Changing a nanobody against a Treponema DUF4406 protein

The target was a DUF4406 domain-containing protein from a Treponema species, or possibly one domain of that protein: MKARVLYLSGAITNNPNYKIDFAVAYKKLTVAGYKVISPLDICDDGWDWNKCMRHCIEVLVTKCDAVAIIQSWYVSFGSELEMHIAEKLGMPVKTVEDWIEDWIKEGKENG

The starting nanobody, numbered sequentially along its chain, was: QVQLQESGGGLVQAGGSLRLSCAASGTTISINSMGWYRQAPGKEREFVATISIRGRTFYADSVKGRFTISRDNAKNTVYLQMNSLKPEDTAVYYCAVILNDPTDRIYWGQGTQVTVSS

In silico complex, binder last:
Amino acid sequence: MKARVLYLSGAITNNPNYKIDFAVAYKKLTVAGYKVISPLDICDDGWDWNKCMRHCIEVLVTKCDAVAIIQSWYVSFGSELEMHIAEKLGMPVKTVEDWIEDWIKEGKENG
Amino acid sequence: QVQLQESGGGLVQAGGSLRLSCAASGTTISINSMGWYRQAPGKEREFVATISIRGRTFYADSVKGRFTISRDNAKNTVYLQMNSLKPEDTAVYYCAVILNDPTDRIYWGQGTQVTVSS
């Protein structure tokens, strides 16, 4: 059975800890058994916000099954946009913690 | 010019409730994310709750199940309902607006004191 591909969404612009937040979330989800795509891995450092966001949206809508939200101290503009697109496309949108709980439940039910 | 004014703070006994209000001017809260934060003496400001443009709510673990963030777009006001208050909830509570544009610019209110006596 093929693992679900999760797009990792979270605050970057005003979040000085974003690299740690994304790394921790990525590790938790992959250890649980999900495949994860992170915007930190798909945008080049030299890209402006608009170019990065356009590429991320393309990846989200073409390569991902769902969204995993990293909770931080605020909800960023980029994360708002990603969640909105995913919701309108009928893609599940849940927190990292909720995805981990779902993996545990699905493992027990299918196991 | 964005201004946020908190109100509703005060002294309350443990187990009690308070409702904080944050009236915004110079911006429309329905198109921005809003949040509540708090700072106790000698501690760093900490996250309490946020509400996204689409109404998703997020809470710090320490307040889940006790606090509820909400908003009234017609009054351009965001609220924090605080139930089952504890002495460790004592702090200055700040409202913030996070602009819905790539800058994520944040504007802070002046704060309102909440004191929970045991």

Every structure and every statement about binding here comes from computation, not from experiment.

The first variant put alanine in place of Ser52 in the nanobody's CDR2, and the modelled interface improved. The serine had only grazed the target's Val75 and Glu80, whereas alanine settled against Val75. A small nonpolar side chain probably suited that valine better than a hydroxyl with no hydrogen-bond partner. Ala52 became part of the parent sequence.

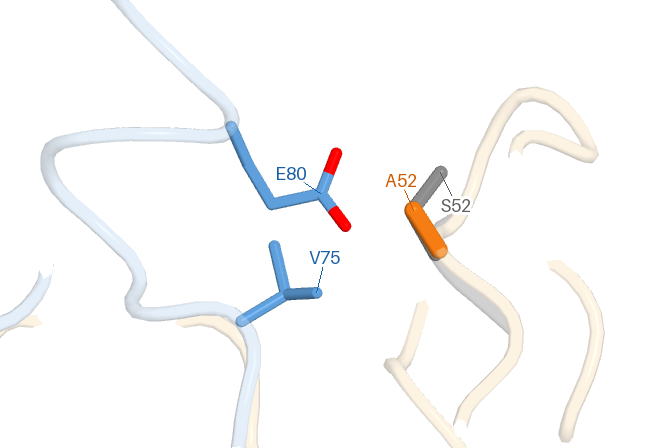
Alanine in place of binder Ser52 near target Val75 and Glu80, with the old side chain gray, the new one orange and target residues blue. Here and below, any dashes link polar atoms that lie close in one sampled model; the text follows the consensus of the predictions, so the two can differ.

With glutamine in place of Ile98 in CDR3, predicted affinity fell sharply. Isoleucine had rested against the target's Tyr74, and with glutamine there the complex could not be modelled reliably. A flexible polar amide was presumably a poor substitute for compact hydrocarbon beside that ring. The parent sequence kept Ile98.

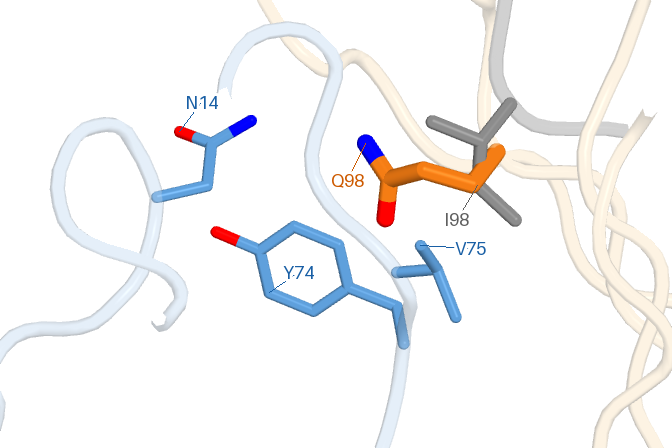
Glutamine in place of binder Ile98, with target Asn14, Tyr74 and Val75.

Leucine in place of Phe58 in CDR2, together with phenylalanine in place of Ile98, was predicted to be strongly deleterious. Phe58 had lain across the target's Ile69, Gln71 and Val75, and Ile98 against its Tyr74. No dependable binding arrangement emerged. Lost coverage at 58 or excess bulk at 98 could have been responsible, and both changes were dropped.

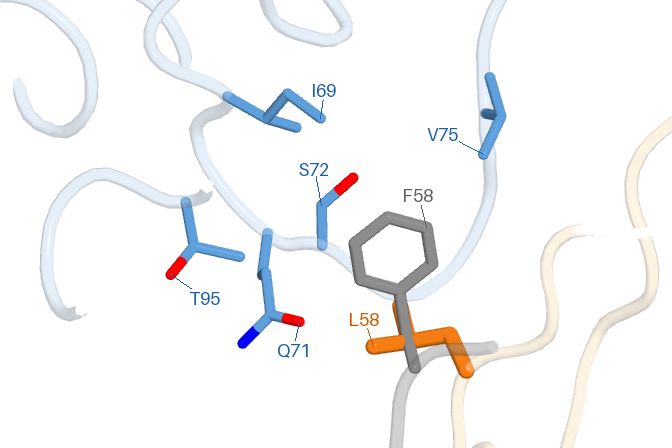
Leucine in place of binder Phe58, with target Ile69, Gln71, Ser72, Val75 and Thr95.

Valine in place of Ile53 in CDR2 was predicted to be neutral. Both residues leaned on the target's Glu80 and hydrogen-bonded to it through their backbone, so the extra carbon of isoleucine seemed to matter little. The binder's Arg56 lost a hydrogen bond to the backbone of target Val93 at no evident cost. Ile53 stayed.

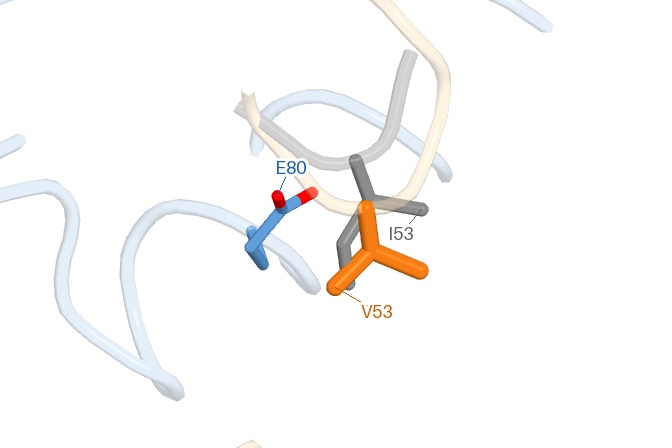
Valine in place of binder Ile53, with target Glu80.

The modelled interaction got stronger with valine in place of Ile106 in CDR3. Either side chain sat against the target's Trp73, so the contacts did not explain the gain, although the shorter one may have fitted the indole more comfortably. Val106 was carried forward.

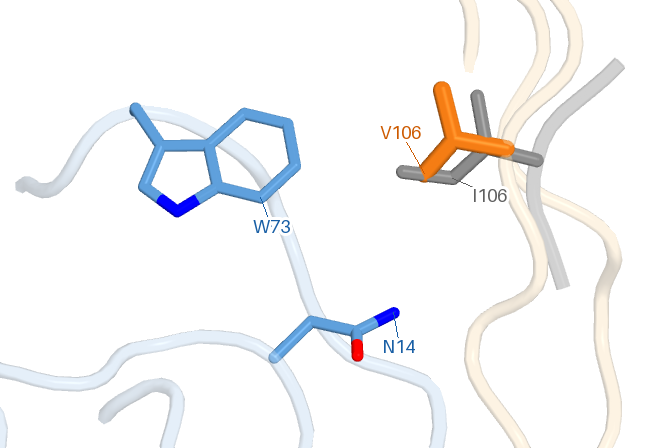
Valine in place of binder Ile106, with target Asn14 and Trp73.

Next came alanine in place of Tyr59 in CDR2 and valine in place of Ile98, which left predicted affinity about the same. Position 59 reached the target's Gln71 through a backbone hydrogen bond, which needs no tyrosine ring and survived. Valine kept the contact with target Tyr74, while the binder's Ser33 traded its hydrogen bond to target Glu80 for one to the backbone of Val75. Neither change was adopted.

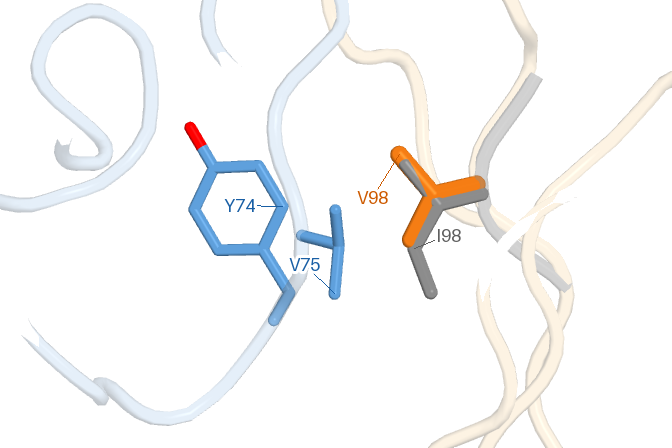
Valine in place of binder Ile98, with target Tyr74 and Val75.

On its own, valine in place of Ile98 was also predicted to be neutral. It again met the target's Tyr74, and the binder's Ser33 again let go of target Glu80. Either branched aliphatic residue apparently served here, and the parent sequence was unchanged.

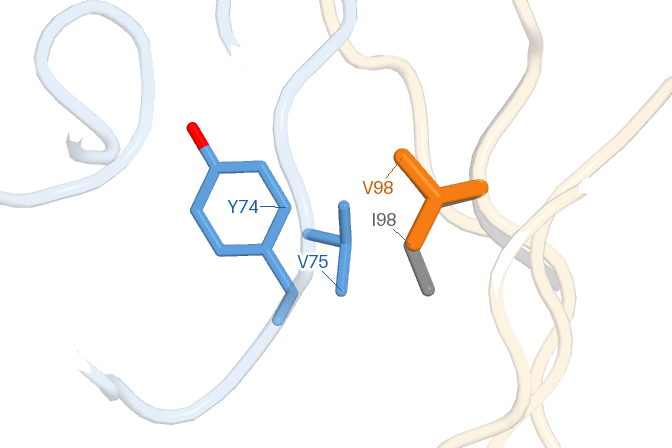
Valine in place of binder Ile98 as a single change, with target Tyr74 and Val75.

When glycine was put in place of Thr50 in CDR2, the modelled interface deteriorated badly. Threonine had made only glancing contact with the target's Trp73, Tyr74 and Val75, and glycine made none that lasted. The penalty was large for so light a touch, suggesting that threonine also filled space or steadied its strand, which flexible glycine does poorly. Thr50 was retained.

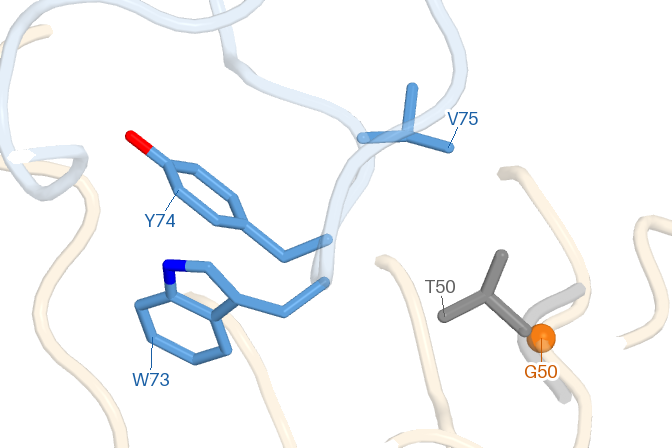
Glycine in place of binder Thr50, with target Trp73, Tyr74 and Val75.

A CDR3 variant with alanine in place of Pro102 and asparagine in place of Arg105 was expected to reduce affinity. Proline had lain against the target's Trp49 and Phe77, but alanine reached only Trp49. Asparagine gave up the arginine's faint contact with target Asn14. Losing proline's rigid, nonpolar ring was a plausible cause, but the changes were not separated, and neither was kept.

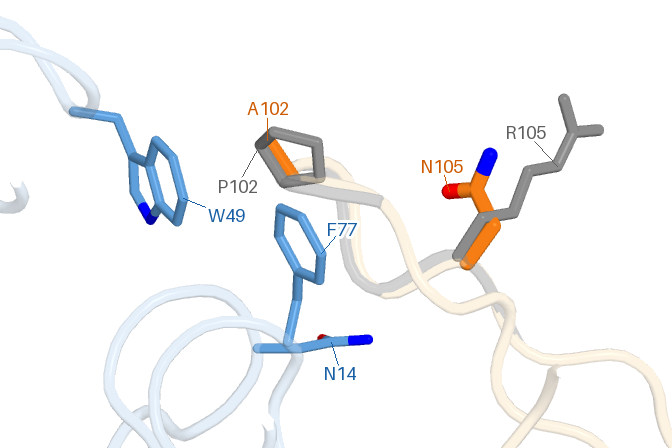
Alanine in place of binder Pro102 and asparagine in place of Arg105, with target Asn14, Trp49 and Phe77.

Phenylalanine in place of Asp104 in CDR3 made the modelled interaction much weaker. The aspartate had nestled among the target's Thr13, Asn14, Tyr74 and Ser76. Its side chain hydrogen-bonded to Tyr74 and the backbone of Phe77, and its own backbone to Asn14. The variant could not be placed with confidence, probably because a bulky ring could not replace the carboxylate in this polar site. Asp104 remained.

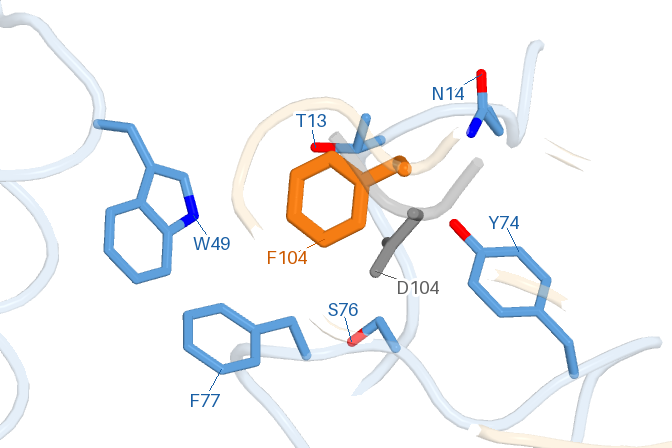
Phenylalanine in place of binder Asp104, with target Thr13, Asn14, Trp49, Tyr74, Ser76 and Phe77.

Predicted affinity fell steeply with arginine in place of Ala52. In the current parent sequence, alanine lay just within reach of the target's Val75 and Glu80, and arginine gave no trustworthy model of the complex. The nearby acid might have welcomed a positive charge, but there was probably no room for so long a side chain. Ala52 was kept.

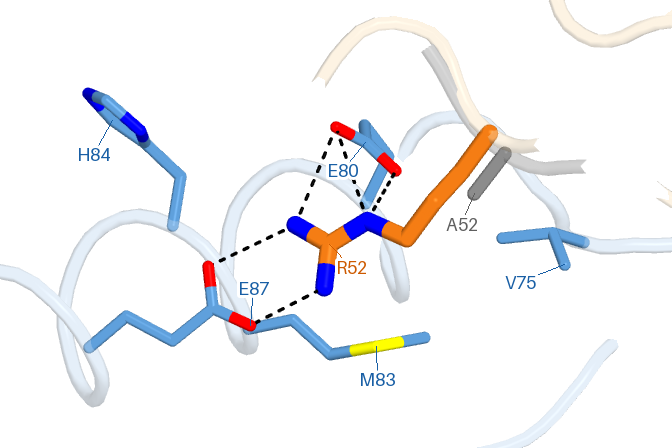
Arginine in place of binder Ala52, with target Val75, Glu80, Met83, His84 and Glu87.

Isoleucine in place of Asp101 in CDR3 was predicted to be deleterious. Both residues merely brushed the target's Phe77, so the added hydrocarbon bought no real packing. The contacts left the loss unexplained, though aspartate may have better suited the loop's shape. The change was discarded.

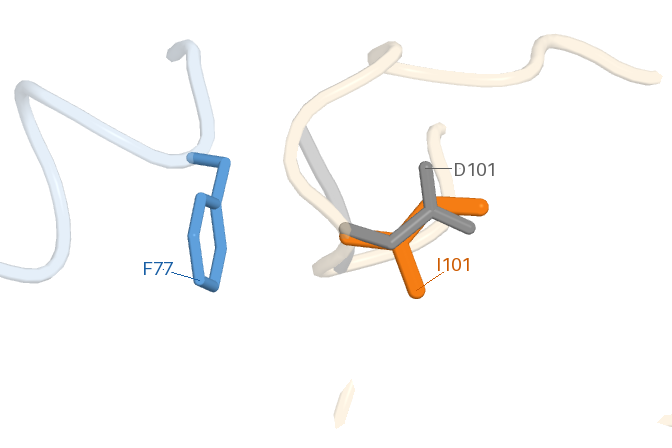
Isoleucine in place of binder Asp101, with target Phe77.

With leucine in place of Phe58, this time alone, the modelled interface deteriorated. The ring had spanned the target's Ile69, Gln71, Val75 and Thr95, whereas leucine reached only Gln71 and Val75. The binder's Ser33 also lost its hydrogen bond to target Glu80. This patch seemed to need the breadth of an aromatic ring, and Phe58 stayed.

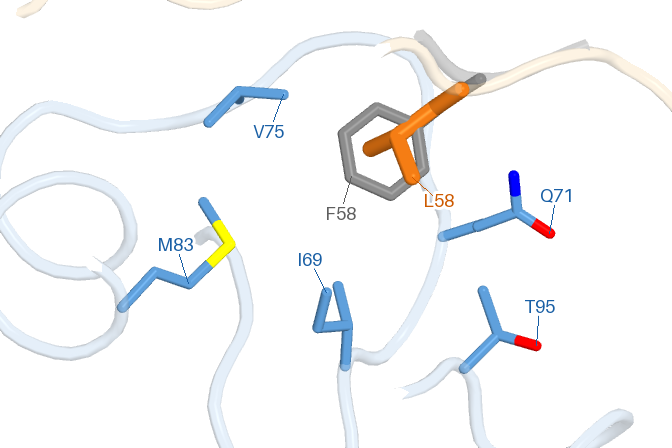
Leucine in place of binder Phe58, with target Ile69, Gln71, Val75, Met83 and Thr95.

Isoleucine in place of Thr28 in CDR1, combined with valine in place of Ile98, was expected to enhance affinity greatly. Position 28 had no lasting contact with the target before or after, and position 98 still met target Tyr74. The differences lay elsewhere. The binder's Asn32 now hydrogen-bonded to the backbone of target Val75 and Ser76 and lay against Glu80. Meanwhile the binder's Ser33 and Ile53 lost hydrogen bonds to target Glu80, and its Arg54 lost one to target His84. Since Val98 alone had been predicted to be neutral, Ile28 probably contributed, perhaps by reshaping CDR1, but it was never tried without Val98. Both entered the parent sequence.

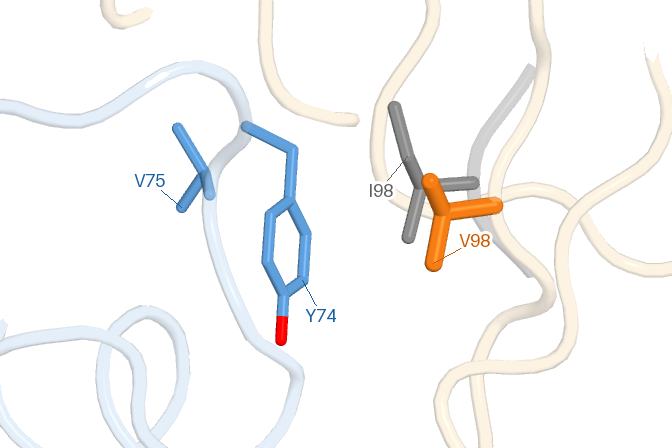
Valine in place of binder Ile98, with target Tyr74 and Val75.

Leucine in place of Asn32 in CDR1 lowered predicted affinity markedly. It lay against the target's Ser76, Phe77 and Glu80 but could not reproduce the amide's hydrogen bonds to the backbone of Val75 and Ser76. The binder's Ser33 also slipped off target Val75. Nonpolar contact apparently could not compensate for leaving those backbone groups unpaired, and Asn32 was retained.

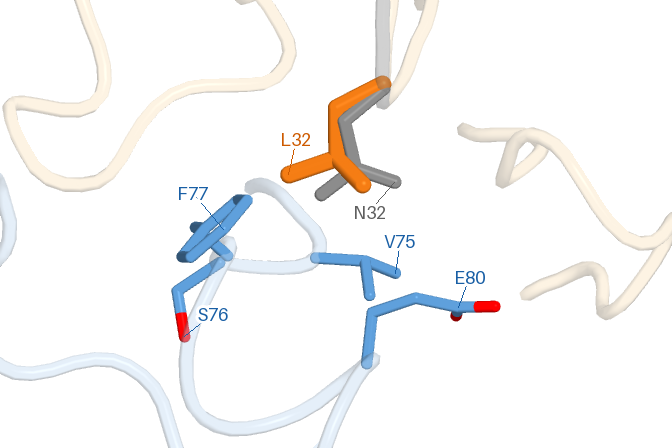
Leucine in place of binder Asn32, with target Val75, Ser76, Phe77 and Glu80.

The modelled interaction got far weaker with tyrosine in place of Asn32. The ring found no stable contact with the target, so the asparagine's hydrogen bonds were lost. The binder's Ser33, Thr50 and Arg54 also drew away from target Val75, Tyr74 and Glu80, respectively. Arg54 gained a hydrogen bond to target His84, and binder Arg56 engaged target Val93, but this was not enough. The site seemed to call for a compact polar side chain, and Asn32 stayed.

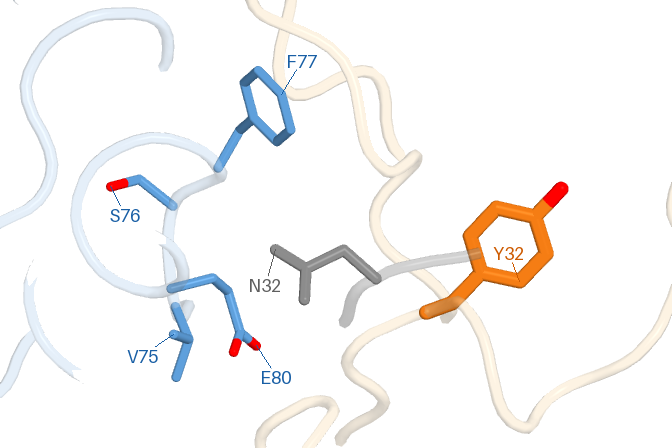
Tyrosine in place of binder Asn32, with target Val75, Ser76, Phe77 and Glu80.

Phenylalanine in place of Asn100 with serine in place of Asp104, both in CDR3, was predicted to be severely deleterious. Asn100 had rested on the target's Phe77, and Asp104 had hydrogen-bonded to target Asn14, Tyr74 and Phe77. The modelling settled on no reliable complex. Crowding by the ring or loss of the carboxylate could each have contributed, and neither change was taken forward.

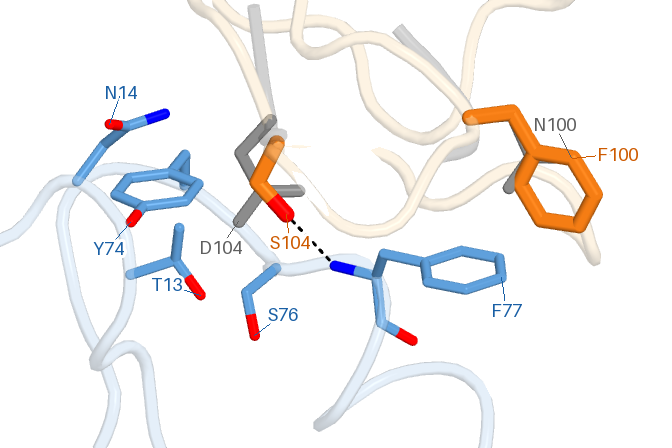
Phenylalanine in place of binder Asn100 and serine in place of Asp104, with target Thr13, Asn14, Tyr74, Ser76 and Phe77.

With threonine in place of Asp104, predicted affinity fell a long way, and the nanobody's position was again uncertain. Although small and polar, threonine probably lacked the reach and charge to bridge the target's Tyr74 and the backbone of Phe77. That pointed to a need for the carboxylate itself, and Asp104 was kept.

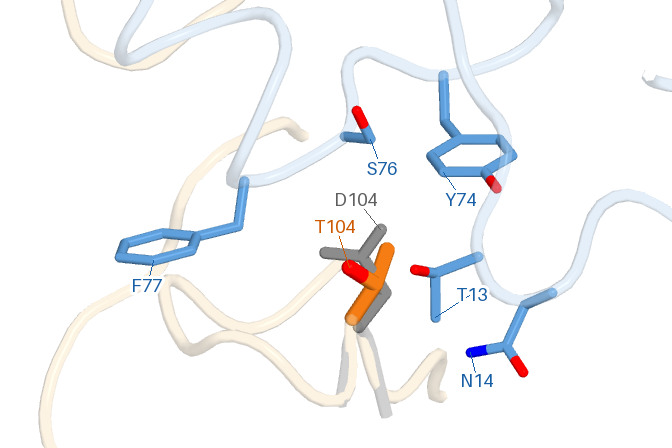
Threonine in place of binder Asp104, with target Thr13, Asn14, Tyr74, Ser76 and Phe77.

The best design carried Ile28, Ala52, Val98 and Val106. Its interface was modelled with confidence, and its predicted affinity was far above that of the starting nanobody.

Its sequence was: QVQLQESGGGLVQAGGSLRLSCAASGTIISINSMGWYRQAPGKEREFVATIAIRGRTFYADSVKGRFTISRDNAKNTVYLQMNSLKPEDTAVYYCAVVLNDPTDRVYWGQGTQVTVSS

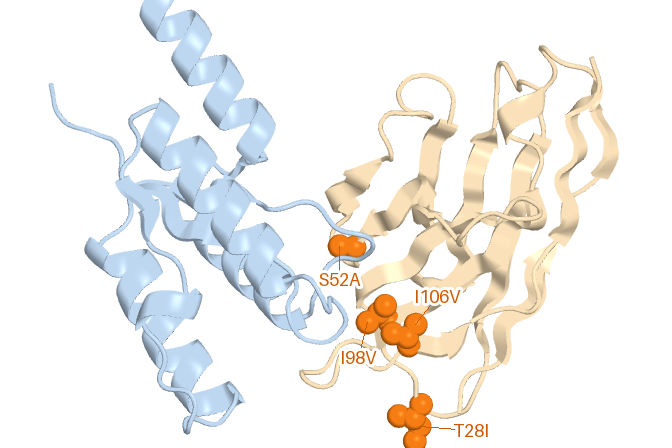
The final complex, with the target pale blue, the binder pale orange and the side chains that differ from the start as orange spheres.

The predictions favored a binder that gripped the target's stretch from Trp73 to Phe77 with both hydrogen bonds and snug packing. The key polar residues were the binder's Asp104, bonded to target Tyr74 and the Phe77 backbone, and its Asn32, bonded to the backbone of target Val75 and Ser76. Around them, the models preferred binder Ala52 near target Val75, valine or isoleucine at 98 against Tyr74, Val106 against Trp73, and Phe58 across Ile69, Gln71 and Val75. They also favored keeping the binder's Thr50 and Asp101, probably Pro102, and the pairing of Ile28 with Val98.

The binder's framework residues Tyr37 and Phe47 flanked target Trp73, its Arg54 formed salt bridges with target Glu80 and Glu87, and its Arg56 paired with Glu87, though none of these was varied. On the binder, the predictions argued against replacing Asp104 or Asn32, putting a long side chain at 52 or a polar amide at 98, and trimming Thr50 or Phe58.